Designing a minibinder against a Saprospiraceae cytochrome c

The target is a cytochrome c from Saprospiraceae, possibly a single domain of a larger protein.

Target sequence: MPLTSHYHILLSALLCILACSSLQKWQPLDTDLVNVQHHHPDIKIQDLKTGYKLYIEKCSGCHALHHPSEYSITQWDSILPEMFSQAKINNPNEKLFIKQYLYSKTKSQN

The starting design is a 72-residue minibinder that contacts the target with two helices.

Starting sequence: SDEERQEEIKLLKIAIAALKIALKALQDAKQELFGDKEYPGNQMYVEIVTLITLIKAEIATLEKMVAELEAQ

The two are predicted to dock like this:
């Protein structure tokens, strides 16, 4: 197989891996439930999807939205009160959904 | 050899099929997250759009390579 075809096969595999990694980084997965079920035993994947949509829709703007894994739970707790105020999010249920999604994607502090 | 050329075509077509699956997944995610609105300052939006663009370009390149091999 010529070097040109070999290059494009490898590039194709890389692009597929990057696409999969990008989607799993942002979208709620069933495996994300494990990170929050301890504190919210009745939580379902639809609750994480609700939080995800609220985060994207209400917290996006003219600047880049931070990926949830960029901060620890403690750092998010420090950031979120101002973020909710600026986004005019006053509904306690909406705040809870957003927190649940962010924490589900947050790296373990262990 | 004709056998080597046919195997090369087969592998390129598998790559095209895989990239098309990835493209559709990214396009569906883009529609779900952002709808028809554009967010050029949003890192999540830019990442997804960049991957869509790169994948479309690679599919076009691979399809051209297959067409050239099939014309031989």
């Amino acid at each position: 197989m010529p070097l040109t075809s070999h290059y494009h096969i490898l590039l194709s595999a890389l692009l597929c891996i990057l696409a999969c990694s990008s989607l799993q980084k942002w979208q709620p997965l069933d495996t994300d439930l494990v990170n929050v079920q301890h504190h919210h035993p009745d939580i379902k994947i639809q609750d994480l999807k609700t939080g995800y949509k609220l985060y994207i829709e209400k917290c996006s703007g003219c600047h880049a939205l931070h990926h949830p894994s960029e901060y620890s739970i403690t750092q998010w707790d420090s950031i979120l009160p101002e973020m909710f105020s600026q986004a005019k999010i006053n509904n306690p249920n909406e705040k809870l959904f957003i927190k649940q999604y962010l924490y589900s994607k947050t790296k373990s502090q262990n | 050899s004709d056998e080597e050329r046919q195997e090369e075509i087969k592998l390129l077509k598998i790559a095209i099929a895989a990239l098309k699956i990835a493209l559709k997944a990214l396009q569906d995610a883009k529609q779900e997250l952002f709808g028809d609105k554009e967010y050029p300052g949003n890192q999540m939006y830019v990442e997804i759009v960049t991957l869509i663009t790169l994948i479309k370009a690679e599919i076009a390149t691979l399809e051209k390579m297959v067409a050239e091999l099939e014309a031989q």

The target's site follows a largely hydrophobic helical stretch from Thr4 to Trp26, continues across Tyr52, Lys53 and Ile56, and takes in loop residues around His67 and nearby Glu70. All structures and binding outcomes here are computational estimates, and none has been measured.

Each mutant is built on the best design so far, the incumbent, and its mutations are kept only if it outperforms that design. Mutated positions always belong to the binder.

1. Ala22 to Ile comes with Leu62 to Ile. Ala22 rests against target Cys16, and Leu62 against target His8. Our model suggests that the pair has little effect on recognition of the target. Ile22 also reaches target Ala19, while Ile62 keeps the histidine contact. Both positions seem to accept a branched hydrophobic side chain.

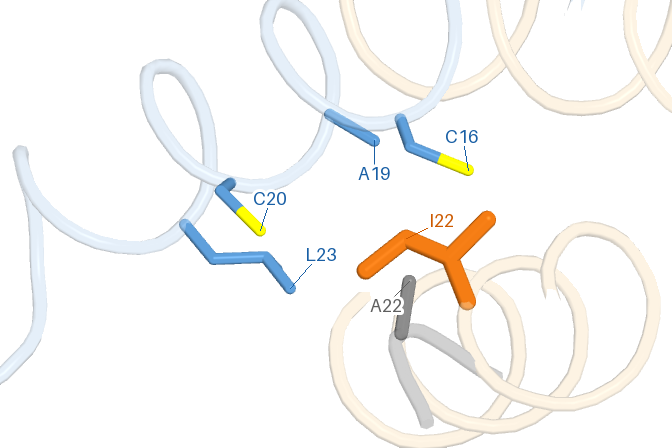
Ala22 to Ile beside target Cys16, Ala19, Cys20 and Leu23, with the old side chain gray, the new one orange and target residues blue. In every panel, a dashed line is a polar contact in that particular model; the description keeps to bonds found in a majority of the models.

2. Leu26 to Phe comes with Glu32 to Gln. Leu26 lies against target Ala19 and Leu23, while Glu32 only grazes target Gln27 and Lys53. The mutant's predicted grip loosens. Phe26 adds target Ser22 to its contacts, and Gln32 stays peripheral. The ring may fit less comfortably, or the lost charge may matter, but the contacts do not settle it.

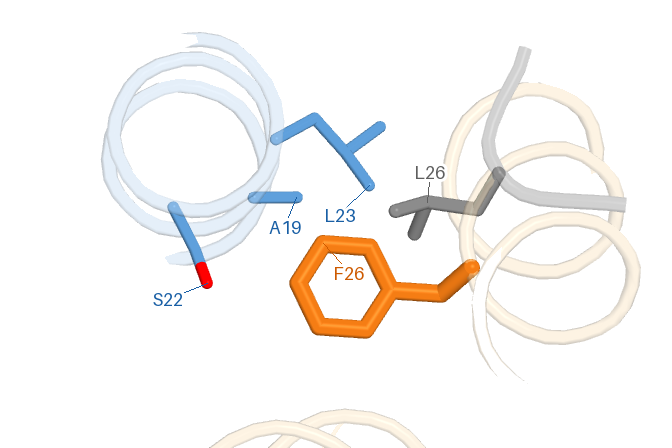
Leu26 to Phe, with target Ala19, Ser22 and Leu23.

3. Glu8 to Phe comes with Glu58 to Ile. Glu8 touches target Pro2 and hydrogen-bonds to target Ser5. Glu58 hydrogen-bonds to target His8 and lies along target Leu11 and Leu15. This mutant is predicted to be a far worse binder than the incumbent. It cannot be placed reliably on the target, so its contacts are unknown. Neither replacement side chain can hydrogen-bond, which may leave this end of the binder unanchored.

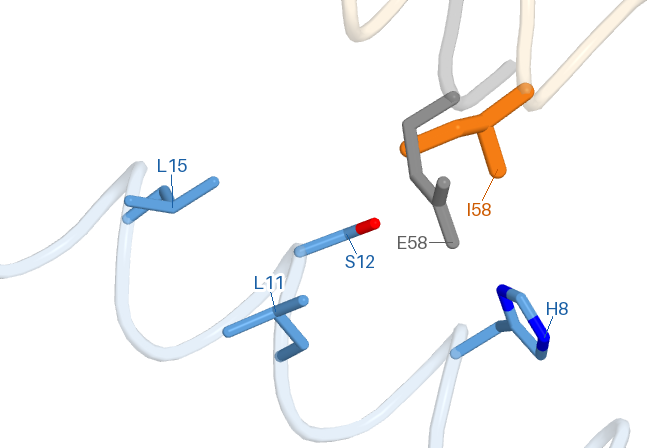
Glu58 to Ile, with target His8, Leu11, Ser12 and Leu15.

4. Glu8 to Phe comes with Glu47 to Asp. Glu8 contacts target Pro2 and Ser5, while Glu47 hydrogen-bonds to target Ser22 and forms a salt bridge with target Lys25. Versus the incumbent, the mutant is predicted to be the weaker binder. Phe8 touches target Met1 and Ser5 without a hydrogen bond, and Asp47 holds no lasting contact. Aspartate keeps the charge but is one carbon shorter, probably too short to reach.

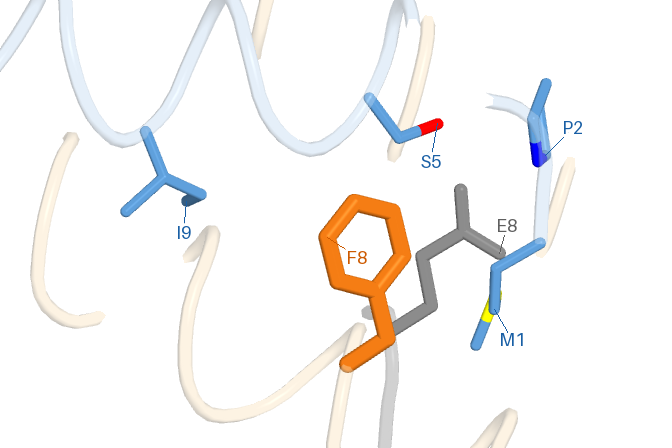
Glu8 to Phe, with target Met1, Pro2, Ser5 and Ile9.

5. Tyr39 to Asn comes with Met44 to Trp. Tyr39 sits in the loop with no consistent target contact, and Met44, on the second helix, touches target Trp26 and Ile56. In this mutant, the computed bond with the target is stronger, and it becomes the incumbent, carrying both mutations forward. Trp44 nestles among target Ser22, Leu23, Trp26 and Tyr52 and hydrogen-bonds to the tyrosine. Asn39 remains out of contact, so the broad indole ring is the likelier contributor, although it is not tested alone.

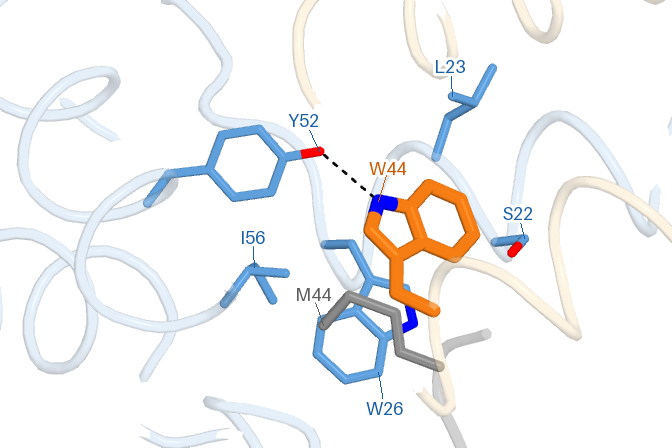
Met44 to Trp, with target Ser22, Leu23, Trp26, Tyr52 and Ile56.

6. Glu8 to Phe comes with Glu47 to Ser. Glu8 sits by target Pro2 and Ser5, and Glu47 now hydrogen-bonds to target Ser22 and Trp26. Our model suggests that the pair greatly hinders recognition. Phe8 again meets target Met1 and Ser5, Ser47 disengages, and binder Leu12 leaves target Ile9. Small gains elsewhere apparently cannot make up for the glutamates' hydrogen bonds.

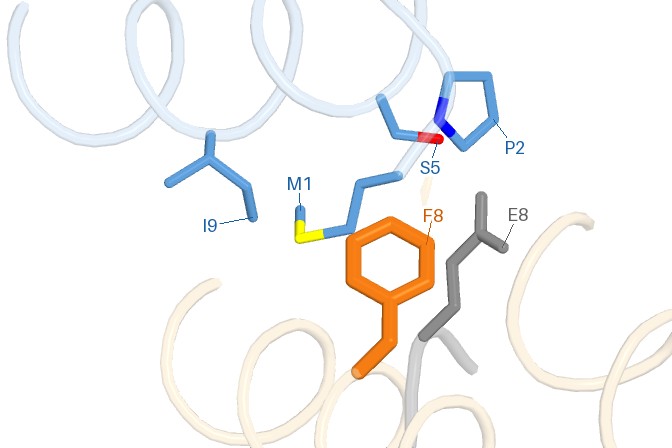
Glu8 to Phe, shown with target Met1, Pro2, Ser5 and Ile9.

7. Glu47 to Leu comes with Leu51 to Glu. Glu47 bonds to target Ser22 and Trp26, and Leu51 covers target Leu18. The modelled grip loosens. Glu51 takes over a hydrogen bond to target Ser22, which Leu47 merely brushes. Moving the carboxylate one helical turn thus rescues that partner but gives up the tryptophan bond and the leucine packing, probably a poor trade.

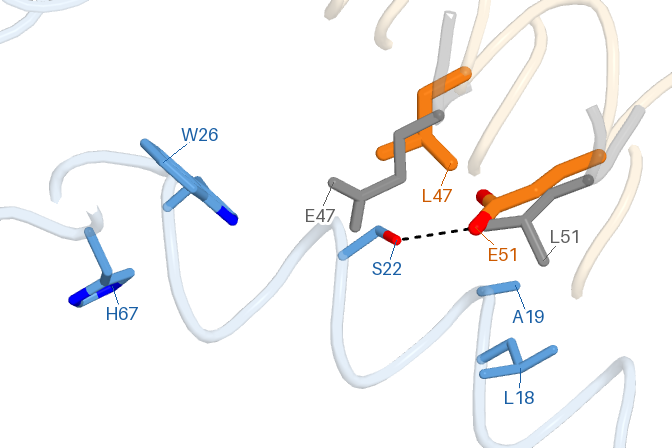
Leu51 to Glu and Glu47 to Leu, with target Leu18, Ala19, Ser22, Trp26 and His67.

8. Ala29 to Gln comes with Trp44 to Asp. Ala29 skims target Leu23 and Gln27, while Trp44 fills the patch between target Ser22, Leu23, Trp26 and Tyr52. The mutant is predicted to be about as good a binder as the incumbent, which stays. Asp44 touches target Trp26 and forms a salt bridge with target Lys25, though it lies near the like charge of target Glu70. Gln29 packs against target Leu23 and Trp26 and hydrogen-bonds to the leucine's backbone, while binder Glu32 bonds to target Tyr52. Together these may compensate for the missing indole.

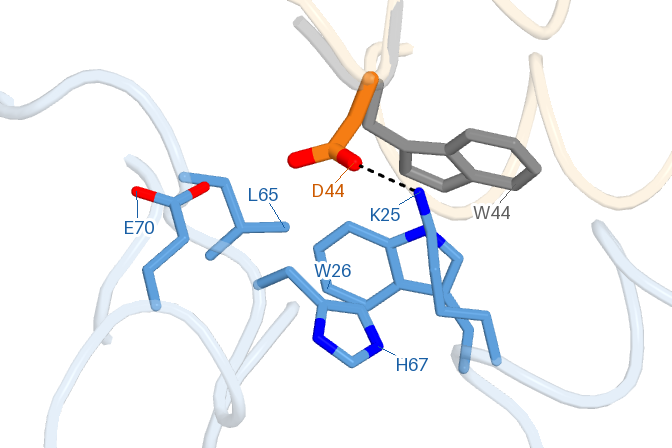
Trp44 to Asp, with the old binder laid onto the new pose, beside target Lys25, Trp26, Leu65, His67 and Glu70.

9. Gln43 to Glu comes with Trp44 to Met. Gln43 hardly reaches target Leu65, and Trp44 spans target Ser22, Leu23, Trp26 and Tyr52. Versus the incumbent, this is expected to be the weaker binder. Glu43 lands near target Glu70, and Met44 keeps only target Trp26 and Tyr52, with no hydrogen bond. Charge repulsion and reduced packing could both contribute.

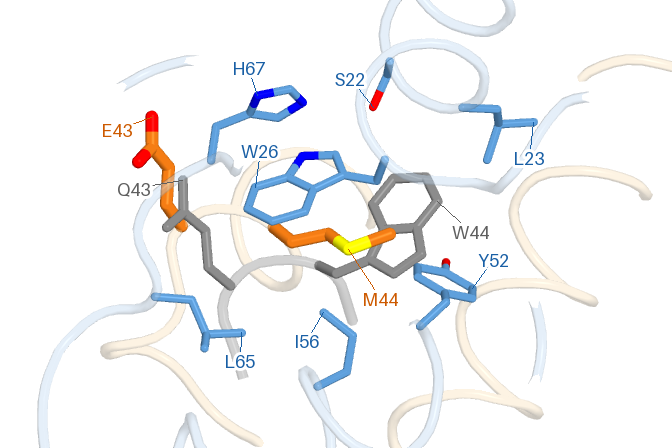
Trp44 to Met and Gln43 to Glu, with target Ser22, Leu23, Trp26, Tyr52, Ile56, Leu65 and His67.

10. Asn42 to Leu comes with Glu58 to Asn. Asn42, in the loop, lightly touches target Ile56, Ser60 and Leu65, while Glu58 contacts target His8, Leu11 and Leu15. The predicted bond with the target is weaker than the incumbent's. Leu42 settles against target Leu65. Asn58 keeps the leucine contacts but hydrogen-bonds to target Ser12 instead of His8, hinting that the histidine is the more useful partner.

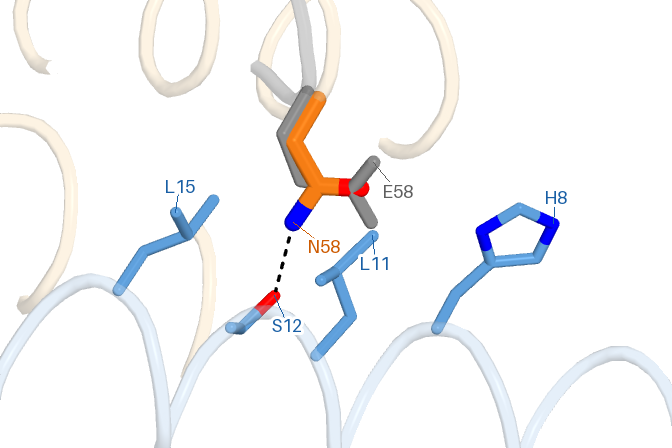
Glu58 to Asn, with target His8, Leu11, Ser12 and Leu15.

11. Ala22 to Glu comes with Glu47 to Ser. Ala22 now only grazes target Cys16 and Ala19, and Glu47 bonds to target Ser22 and Trp26. Our model suggests that these mutations hinder recognition. Glu22 presses against target Cys16 and Ala19, nonpolar neighbours for a charge, and Ser47 again loses contact. Either could be costly, despite new hydrogen bonds from binder Asn42 to target Ser60 and the backbone of target Glu57.

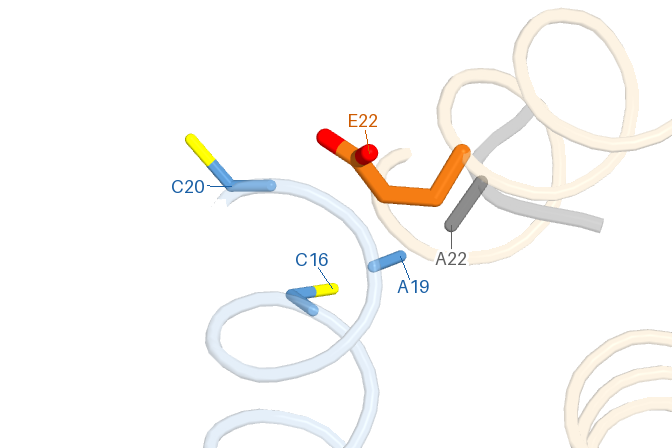
Ala22 to Glu, with target Cys16, Ala19 and Cys20.

12. Gln43 to Arg comes with Ile55 to His. Gln43 brushes target Leu65, and Ile55 rests on target Leu15. The predicted grip tightens, and this mutant becomes the incumbent with both mutations. Arg43 stretches along target Trp26, Leu65 and His67, hydrogen-bonds to the histidine and forms a salt bridge with target Glu70. His55 stays against target Leu15 and adds a hydrogen bond to its backbone. Binder Glu32 also pairs with target Lys53. Each mutation adds polar bonding along with packing, so both may help.

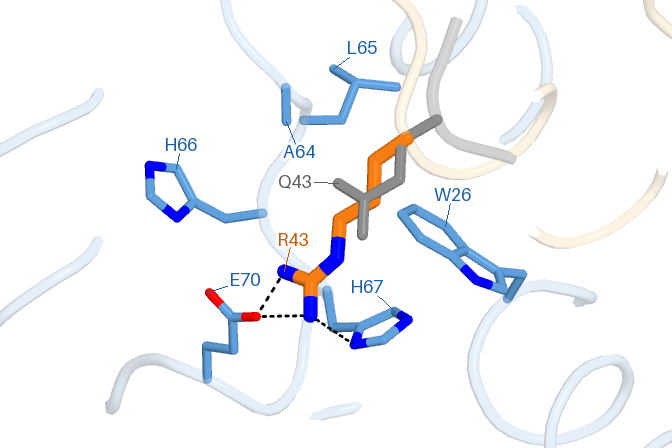
Gln43 to Arg, with target Trp26, Ala64, Leu65, His66, His67 and Glu70.

13. Arg43 to Trp comes with Trp44 to Phe. Arg43 engages target Trp26, Leu65, His67 and Glu70, while Trp44 covers target Ser22, Leu23, Trp26 and Ile56 and bonds to target Tyr52. The mutant is computed to be a worse binder than the incumbent. Trp43 only skims target Ser60, and Phe44 keeps just target Trp26 and Ile56. Aromatic bulk evidently does not replace the lost charge pairing and hydrogen bonds.

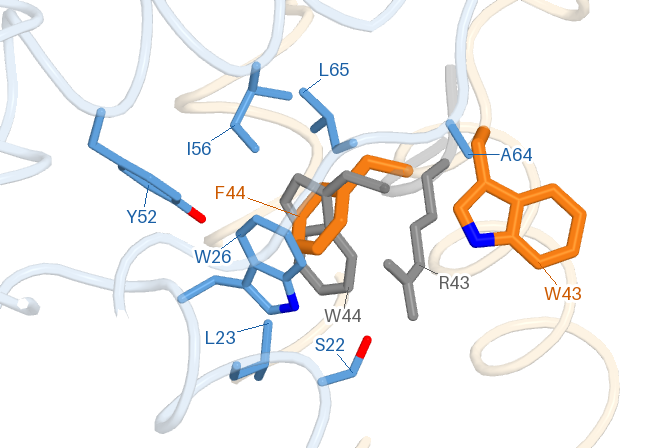
Trp44 to Phe and Arg43 to Trp, with target Ser22, Leu23, Trp26, Tyr52, Ile56, Ala64 and Leu65.

14. Glu47 to Thr comes with Glu58 to Ile. Glu47 now hydrogen-bonds to target Ser22, Trp26 and His67, and Glu58 to target His8. Versus the incumbent, the mutant is predicted to be by far the weaker binder. The binder shifts: Thr47 has no stable contact, Ile58 moves onto target Ile9, Ser12 and Ala13, and binder Glu8 leaves target Pro2 and Ser5. The glutamates may hold the second helix in register.

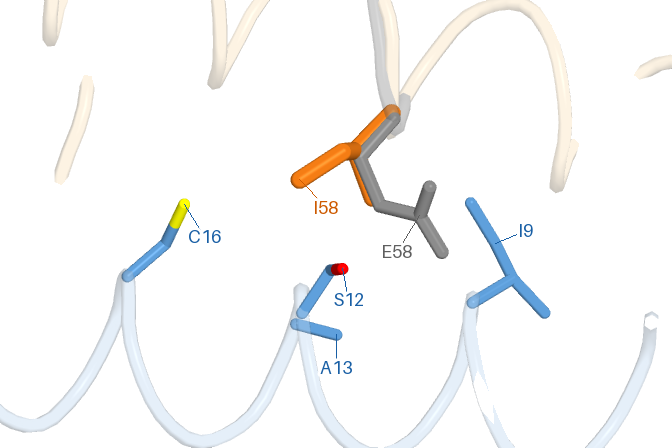
Glu58 to Ile, with the old binder laid onto the new pose, beside target Ile9, Ser12, Ala13 and Cys16.

15. Ala29 to Asn comes with Glu32 to Asp. Ala29 skims target Leu23 and Gln27, and Glu32 forms a salt bridge with target Lys53. The modelled bond with the target is much weaker than the incumbent's. Asn29 touches target Leu23 and hydrogen-bonds to target Tyr52, but Asp32 loses the salt bridge. Binder Leu33 leaves target Lys53, and binder Phe34 and Asn42 lose contacts with target Ile56. This wider loosening may matter more than any single bond.

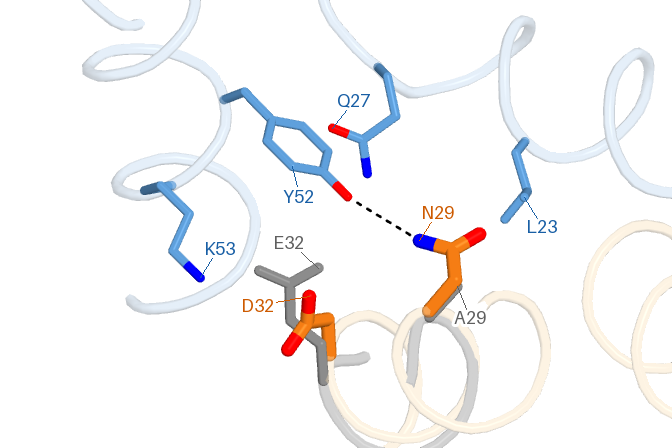
Ala29 to Asn and Glu32 to Asp, with the old binder laid onto the new pose, beside target Leu23, Gln27, Tyr52 and Lys53.

16. Ala15 to Ser comes with Trp44 to Arg. Ala15 lies just within reach of target Ile9 and Ser12, and Trp44 occupies the patch around target Trp26 and Tyr52. Our model suggests that the pair severely hinders recognition. Ser15 stays marginal. Arg44 abandons target Tyr52 and lies against target Lys25, Trp26 and His67. It probably repels the lysine that aspartate paired with in mutant 8.

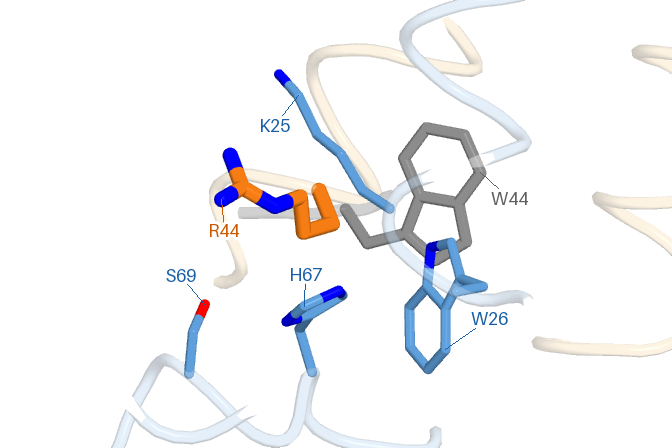
Trp44 to Arg, with the old binder laid onto the new pose, beside target Lys25, Trp26, His67 and Ser69.

17. Arg43 to Gln and Trp44 to Met restore the starting residues. Arg43 bonds to target His67 and Glu70, and Trp44 to target Tyr52, with both touching target Trp26. The predicted grip loosens sharply. Gln43 scarcely reaches target Leu65, Met44 keeps only target Trp26 and Ile56, and binder Glu47 loses target His67. Asn39 and His55 remain, so positions 43 and 44 together appear to carry much of the gain so far.

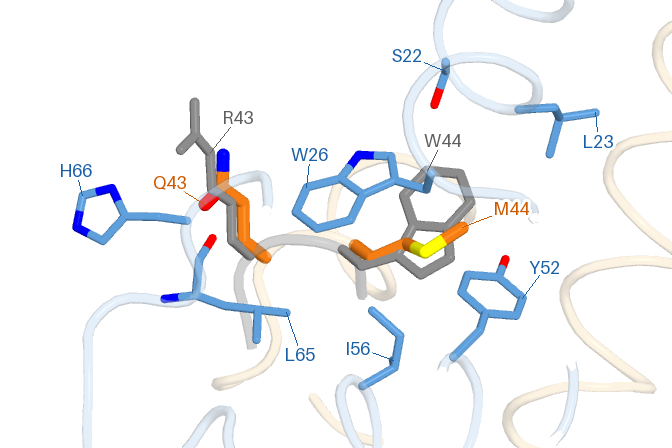
Trp44 to Met and Arg43 to Gln, with target Ser22, Leu23, Trp26, Tyr52, Ile56, Leu65 and His66.

18. Glu8 to Ile comes with Leu62 to Asn. Glu8 touches target Met1 and Pro2 and bonds to target Ser5, while Leu62 rests on target His8. The mutant is predicted to be about as good a binder as the incumbent, which stays. Ile8 only brushes target Ser5, Asn62 hydrogen-bonds to target Ser12, and binder Glu32 loses its salt bridge. That bridge and Glu8's hydrogen bond therefore look dispensable, unless Asn62 compensates.

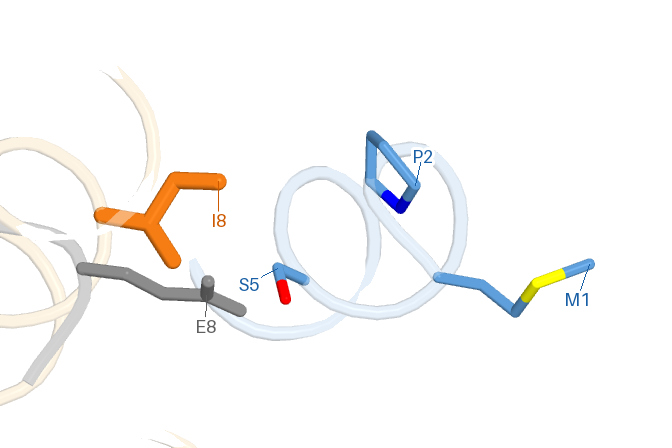
Glu8 to Ile, with target Met1, Pro2 and Ser5.

The best design overall is mutant 12, carrying Tyr39 to Asn, Gln43 to Arg, Met44 to Trp and Ile55 to His. It is predicted to bind far better than the starting design, with a confidently modelled interface.

Final sequence: SDEERQEEIKLLKIAIAALKIALKALQDAKQELFGDKENPGNRWYVEIVTLITLHKAEIATLEKMVAELEAQ

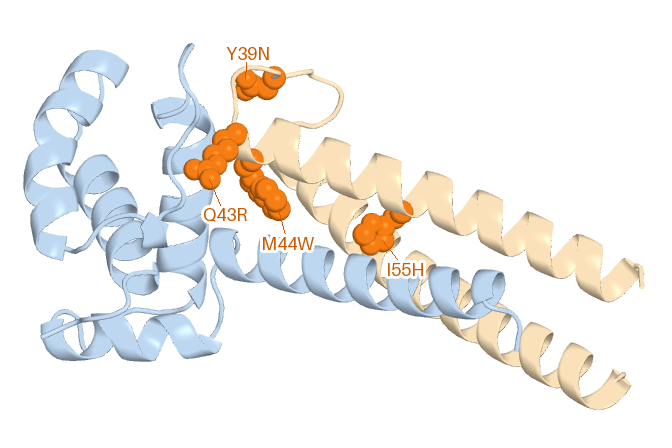
The final complex, with the target pale blue, the binder pale orange and side chains that differ from the start as orange spheres.

The predictions favor a second helix whose side chains combine packing with polar bonds. Binder position 43 suits a long cation that reaches target His67 and Glu70. Position 44 suits tryptophan, covering target Leu23 and Trp26 and bonding to target Tyr52, though aspartate holds level when accompanied by Gln29. Glutamate is favored at 47, facing target Ser22, Trp26 and His67, and at 58, facing target His8. Every mutant replacing either fares worse, although each carries another mutation too. Binder His55 offers a backbone hydrogen bond at target Leu15, and binder leucines 12, 19, 26, 33 and 54 supply hydrophobic packing along the target's helices.

Binder positions 8, 22 and 62 appear to allow some variation, though mutants with Phe8 or Glu22 fare poorly. The predictions argue against shortening or neutralizing Glu47 and Glu58, against negative charge at 43 near target Glu70, against positive charge at 44 near target Lys25, and against changes that loosen the packing around target Lys53 and Ile56.